# Designing a nanobody against general transcription factor II-I repeat domain-containing protein 1

Our target was general transcription factor II-I repeat domain-containing protein 1 from Catarrhini, possibly a single domain of it: GSSGSSGLREQVKELFNEKYGEALGLNRPVLVPYKLIRDSPDAVEVTGLPDDIPFRNPNTYDIHRLEKILKAREHVRMVIINQSGPSSG

Our starting binder was a nanobody of 115 residues: QVQLVESGGGLVQAGGSLRLSCAASGFNVGLSVNYWYRQAPGKEREWVAAIGPLGGKTEYADSVKGRFTISRDNAKNTVYLQMNSLKPEDTAVYYCYVKTRNGYWGQGTQVTVSA

The site on the target took in a stretch from Y20 to V44, largely helix and loop, and a strand and loop from V79 to G85. Numbering ran sequentially along each chain, with no antibody scheme. Every structure and binding outcome here came from computation, and none from an assay.

We compared each mutant with the working design, the best one so far. At the outset that was the starting nanobody, which the modelling could not place on the target with confidence.

## 1. Y to I at position 104

Changing Y to I at position 104, in CDR3, gave a mutant predicted to bind more loosely than the working design. The substitution traded an aromatic ring and its hydroxyl for a branched hydrocarbon. Neither version had a reliable pose, so contacts could not explain the result. We kept Y104.

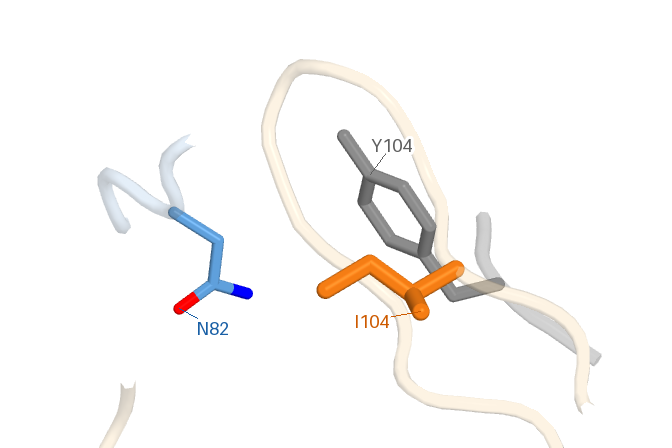
Y to I at position 104 near the target's N82, with the old side chain gray, the new one orange and target residues blue. In every panel, a dashed line is a polar contact in that particular model; the text goes by what most predictions agree on, which may be fewer bonds.

## 2. T to I at position 100

With T to I at position 100, also in CDR3, predicted affinity fell. Isoleucine preserved threonine's branching but could not offer a side-chain hydrogen bond. The placement remained uncertain, so we could not tell whether that mattered, and T100 stayed.

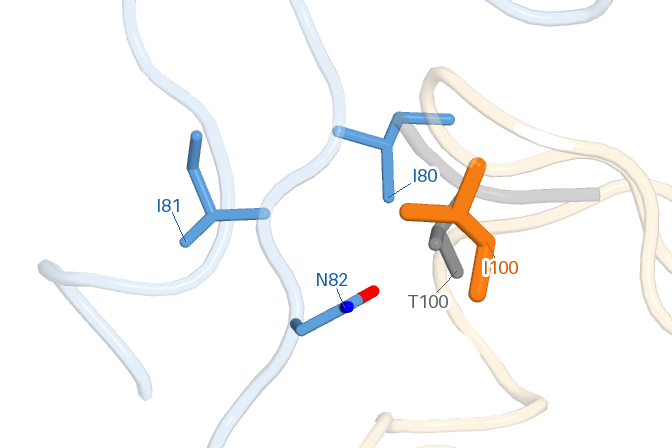
T to I at position 100, beside the target's I80, I81 and N82.

## 3. N to A at position 28

In CDR1, N to A at position 28 brought a predicted loss of affinity. A polar amide had shrunk to a methyl group, but there was no dependable interface in which to look for a cause. We set the mutant aside.

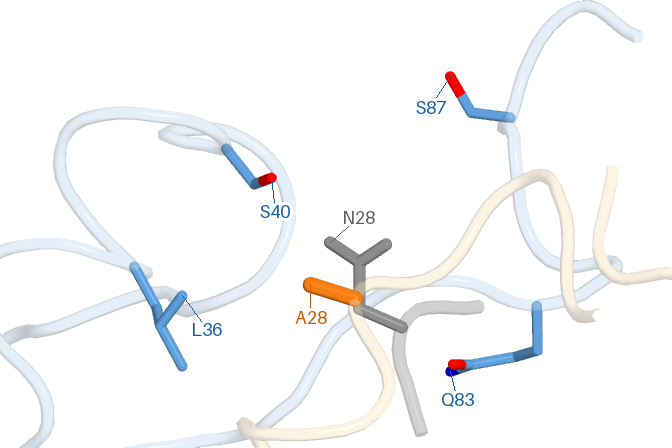
N to A at position 28, with the target's L36, S40, Q83 and S87.

## 4. L to P at position 31

For L to P at position 31, in CDR1, the model predicted worse binding. Proline restricted the backbone and removed its amide hydrogen, and either might have disturbed the loop. With both poses unresolved, that was only conjecture. The binder kept its leucine.

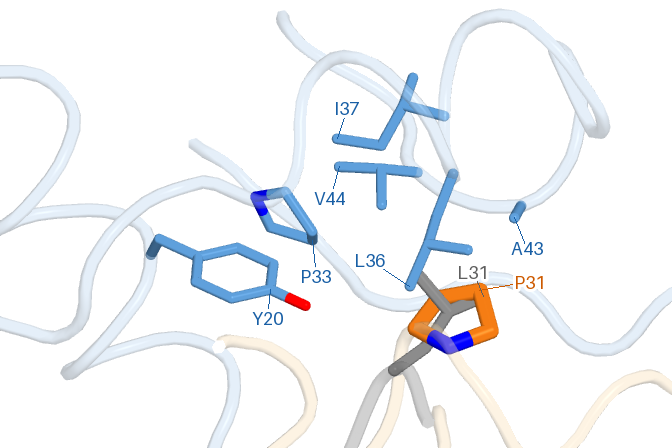
L to P at position 31, among target residues including Y20, P33, L36 and V44.

## 5. L to Y at position 54

Moving to CDR2, L to Y at position 54 probably loosened binding, according to the prediction. The larger, more polar side chain left the nanobody without a convincing placement, so we had no contacts to interpret. L54 remained.

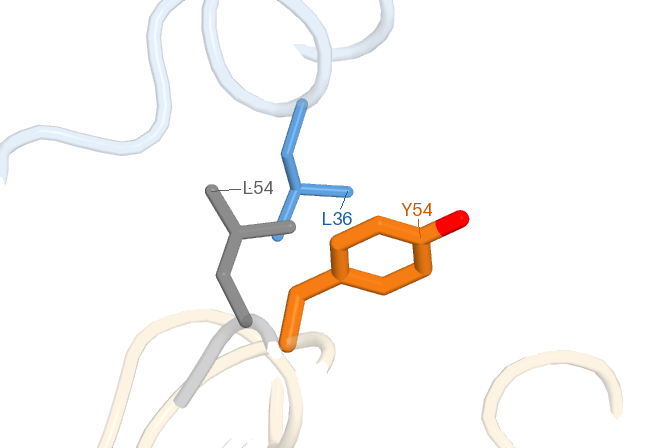
L to Y at position 54 near the target's L36, with the old binder laid onto the new pose.

## 6. Y to L at position 104

With Y to L at position 104, in CDR3, computed affinity dropped. Again no trustworthy pose emerged. Two aliphatic replacements had now fallen short of tyrosine, suggesting that hydrophobicity alone was not enough here. We discarded the mutant.

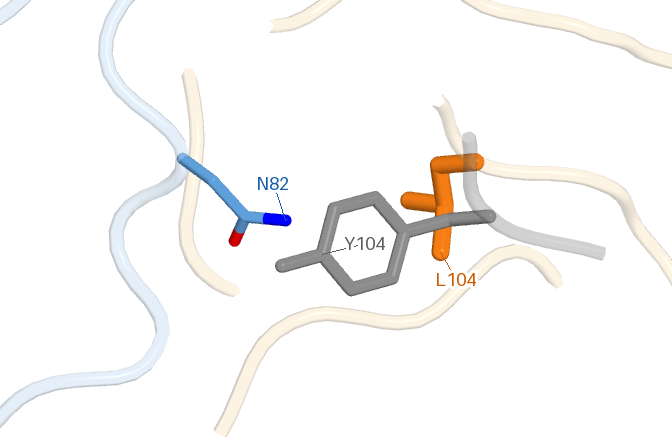
Y to L at position 104, shown with the target's N82.

## 7. G to D at position 56

The substitution G to D at position 56, in CDR2, left predicted affinity about level. The glycine version had no reliable pose, and in the mutant D56 made no lasting contact with the target. Its new negative charge apparently had no partner there, and we stayed with glycine.

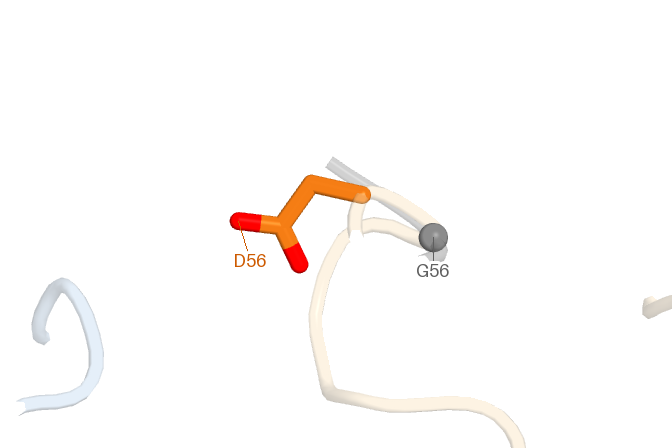
G to D at position 56, with no target residue close enough to be drawn.

## 8. S to V at position 32

For S to V at position 32, in CDR1, the model predicted better binding. Where the serine version had lacked a dependable placement, the binder's V32 now rested against the target's L24. A small nonpolar side chain plausibly suited that leucine better than a hydroxyl did. This mutant became the working design.

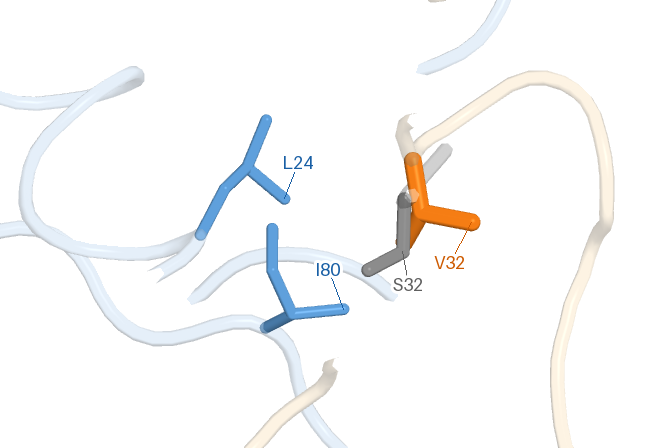
S to V at position 32, beside the target's L24 and I80.

## 9. G to Y at position 52

Changing G to Y at position 52, in CDR2, was predicted to tighten binding. Glycine had made no consistent contact, whereas Y52 hydrogen-bonded to the target's R28 and lay against its V30. The binder's L54 also gained packing against the target's L31.

Tyrosine seemed well matched to this mixed surface, with a ring for the valine and a hydroxyl for the arginine. We carried it forward alongside V32.

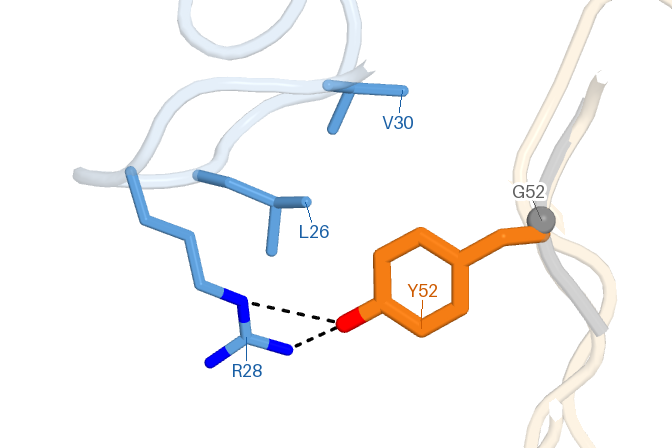
G to Y at position 52, with the target's L26, R28 and V30.

## 10. L to Y at position 31

With L to Y at position 31, in CDR1, predicted affinity fell sharply. The binder's L31 had nestled against the target's L36 while its backbone hydrogen-bonded to the target's Y20. With tyrosine, the complex no longer had a reliable pose at all.

The ring may have been too bulky for the space. Since proline had also fared worse, the position seemed to need leucine's particular fit, and we retained it.

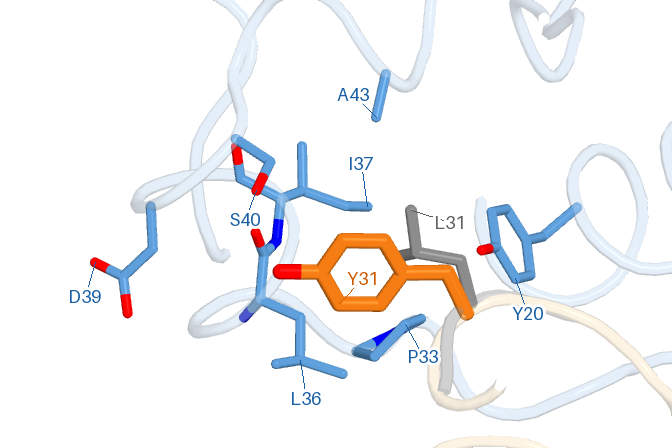
L to Y at position 31, with the mutant laid onto the earlier design's pose among target residues including Y20, L36 and I37.

## 11. R to Y at position 101

In CDR3, R to Y at position 101 produced a predicted loss of affinity. Arginine had only grazed the target's V79, I80 and I81, and tyrosine brushed I80 alone. The rigid ring apparently found no snug fit against this strand, although such faint contacts explained little. We did not adopt it.

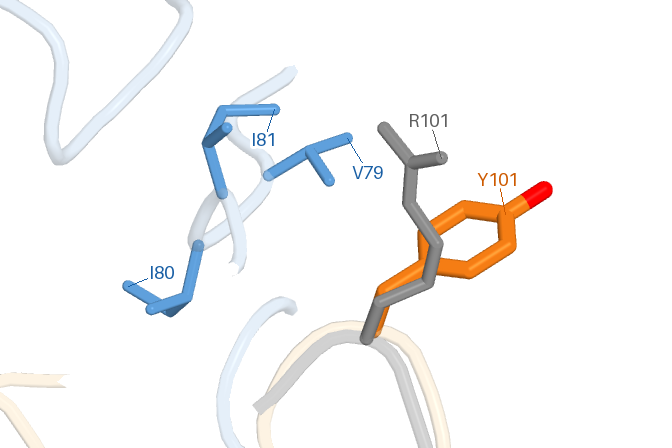
R to Y at position 101, next to the target's V79, I80 and I81.

## 12. Y to N at position 104

For Y to N at position 104, in CDR3, modelled binding was far worse. Y104 had hydrogen-bonded to the target's N82, but asparagine held no stable contact, and the binder's T100 also lost its packing against the target's I80.

Asparagine was polar but probably too short, while isoleucine and leucine had lacked a polar tip. All three results fitted a need for both reach and hydrogen bonding, so Y104 stayed.

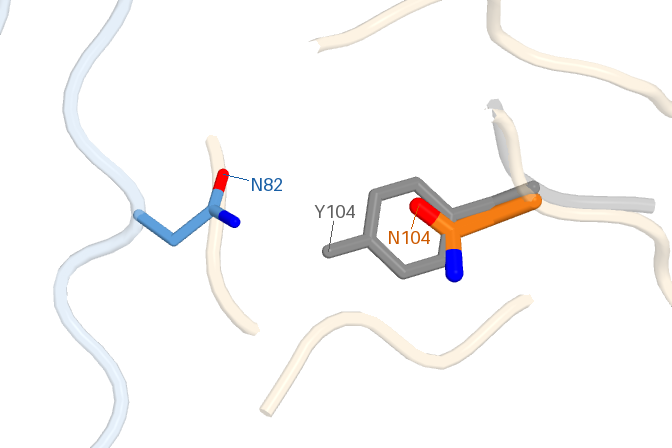
Y to N at position 104, shown with the target's N82.

## 13. R to Q at position 101

Changing R to Q at position 101, in CDR3, gave a mutant expected to bind more tightly. In place of arginine's glancing contacts, Q101 packed against the target's V79 and hydrogen-bonded to its N82. The binder's V32 also picked up contact with the target's I80.

A slim, neutral amide may have settled against this strand more easily than a long, charged arginine or a stiff tyrosine. Q101 joined the working design.

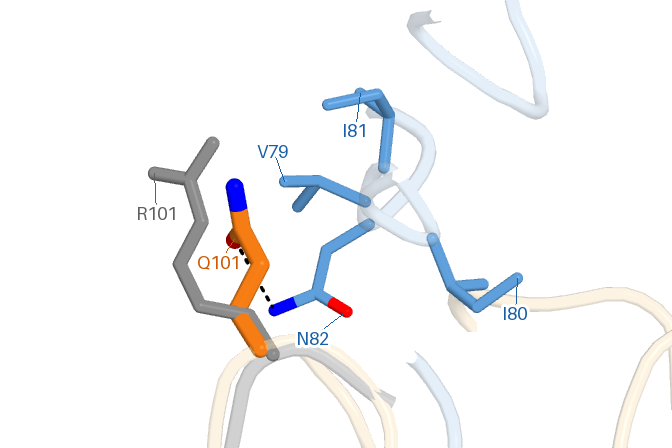
R to Q at position 101, with the target's V79, I80, I81 and N82.

## 14. N to I at position 28

With N to I at position 28, in CDR1, predicted affinity rose. Asparagine had scarcely reached the target's L36, whereas isoleucine packed against both L36 and Q83. The binder's Q101 also gained a hydrogen bond to the backbone of the target's I80.

Given alanine's poorer showing in the starting nanobody, nonpolar bulk seemed more useful here than simply removing the amide. We kept I28.

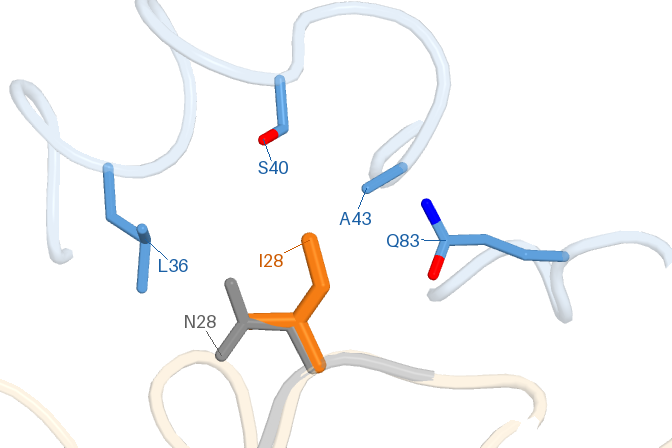
N to I at position 28, among the target's L36, S40, A43 and Q83.

## 15. V to S at position 32

The substitution V to S at position 32 restored the original CDR1 residue and came with a predicted affinity loss. Valine had packed against the target's L24 and I80, while serine only skimmed L24. The binder's Q101 also lost its hydrogen bond to the I80 backbone.

Valine had now been favored in two backgrounds, perhaps because it filled a nonpolar gap and helped steady CDR3. It stayed.

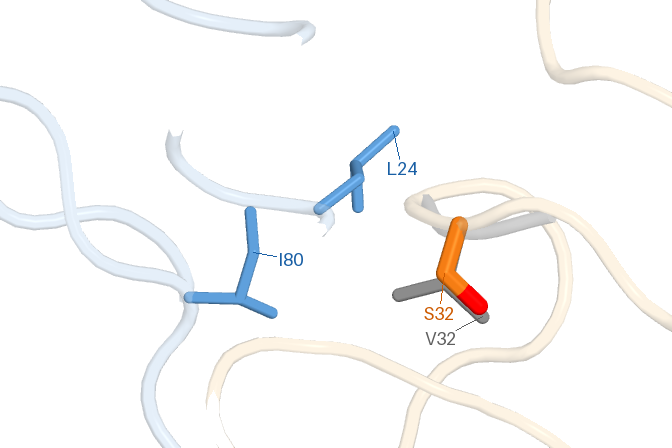
V to S at position 32, beside the target's L24 and I80.

## 16. L to G at position 54

For L to G at position 54, in CDR2, modelled binding was much the same. Leucine had leaned on the target's L31 and P33, and glycine kept only a faint contact with P33. The binder's P53 gained packing against the target's Y20, while its I28 lost contact with the target's Q83.

The new contact may have offset the losses, and leucine's packing appeared dispensable. With no clear gain, we kept L54.

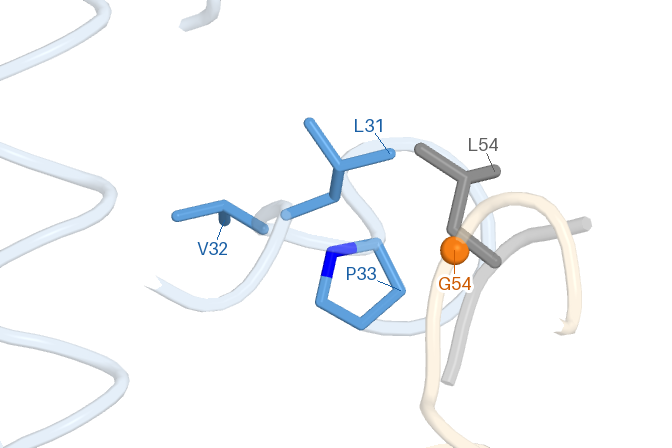
L to G at position 54, with the target's L31, V32 and P33.

## The best design

The best design carried four substitutions: S to V at position 32, G to Y at position 52, R to Q at position 101 and N to I at position 28. It was predicted to bind far better than the start, through a confidently modelled interface.

Its sequence was: QVQLVESGGGLVQAGGSLRLSCAASGFIVGLVVNYWYRQAPGKEREWVAAIYPLGGKTEYADSVKGRFTISRDNAKNTVYLQMNSLKPEDTAVYYCYVKTQNGYWGQGTQVTVSA

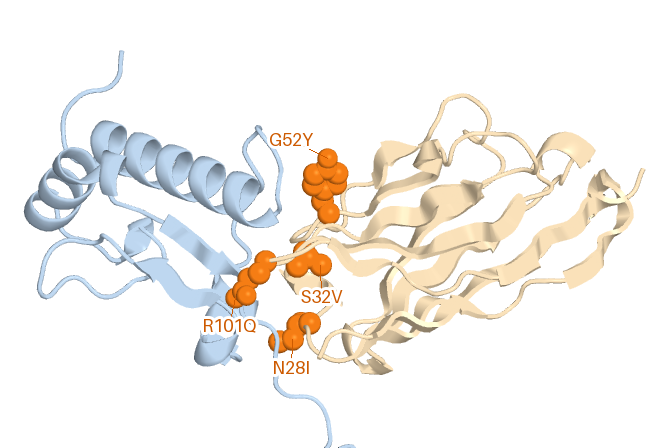
The whole final complex, with the target pale blue, the binder pale orange and side chains that differ from the start as orange spheres.

## What the predictions favored

In CDR1, the predictions favored aliphatic side chains of moderate size. The binder's I28 and L31 shared the target's L36, with L31 also reaching V44 and hydrogen-bonding through its backbone to Y20. The binder's V32 bridged the target's L24 and I80.

In CDR2, they favored a ring with a polar tip at position 52, facing the target's V30 and R28. The binder's E59, which we never varied, formed a salt bridge with that same arginine. Position 54 tolerated glycine, and position 56 tolerated aspartate.

In CDR3, they favored neutral hydrogen-bonding side chains. In the final model, the binder's T100 and Y104 both bonded to the target's N82, while Q101 packed against V79 and bonded to the backbone of I80.

The choices to avoid in the binder were alanine at 28, proline or tyrosine at 31, serine at 32, tyrosine at 54 or 101, isoleucine at 100, and isoleucine, leucine or asparagine at 104, though several were tried only before any reliable pose existed. Overall, the predictions favored close-fitting nonpolar packing, with polar groups long enough to reach their partners.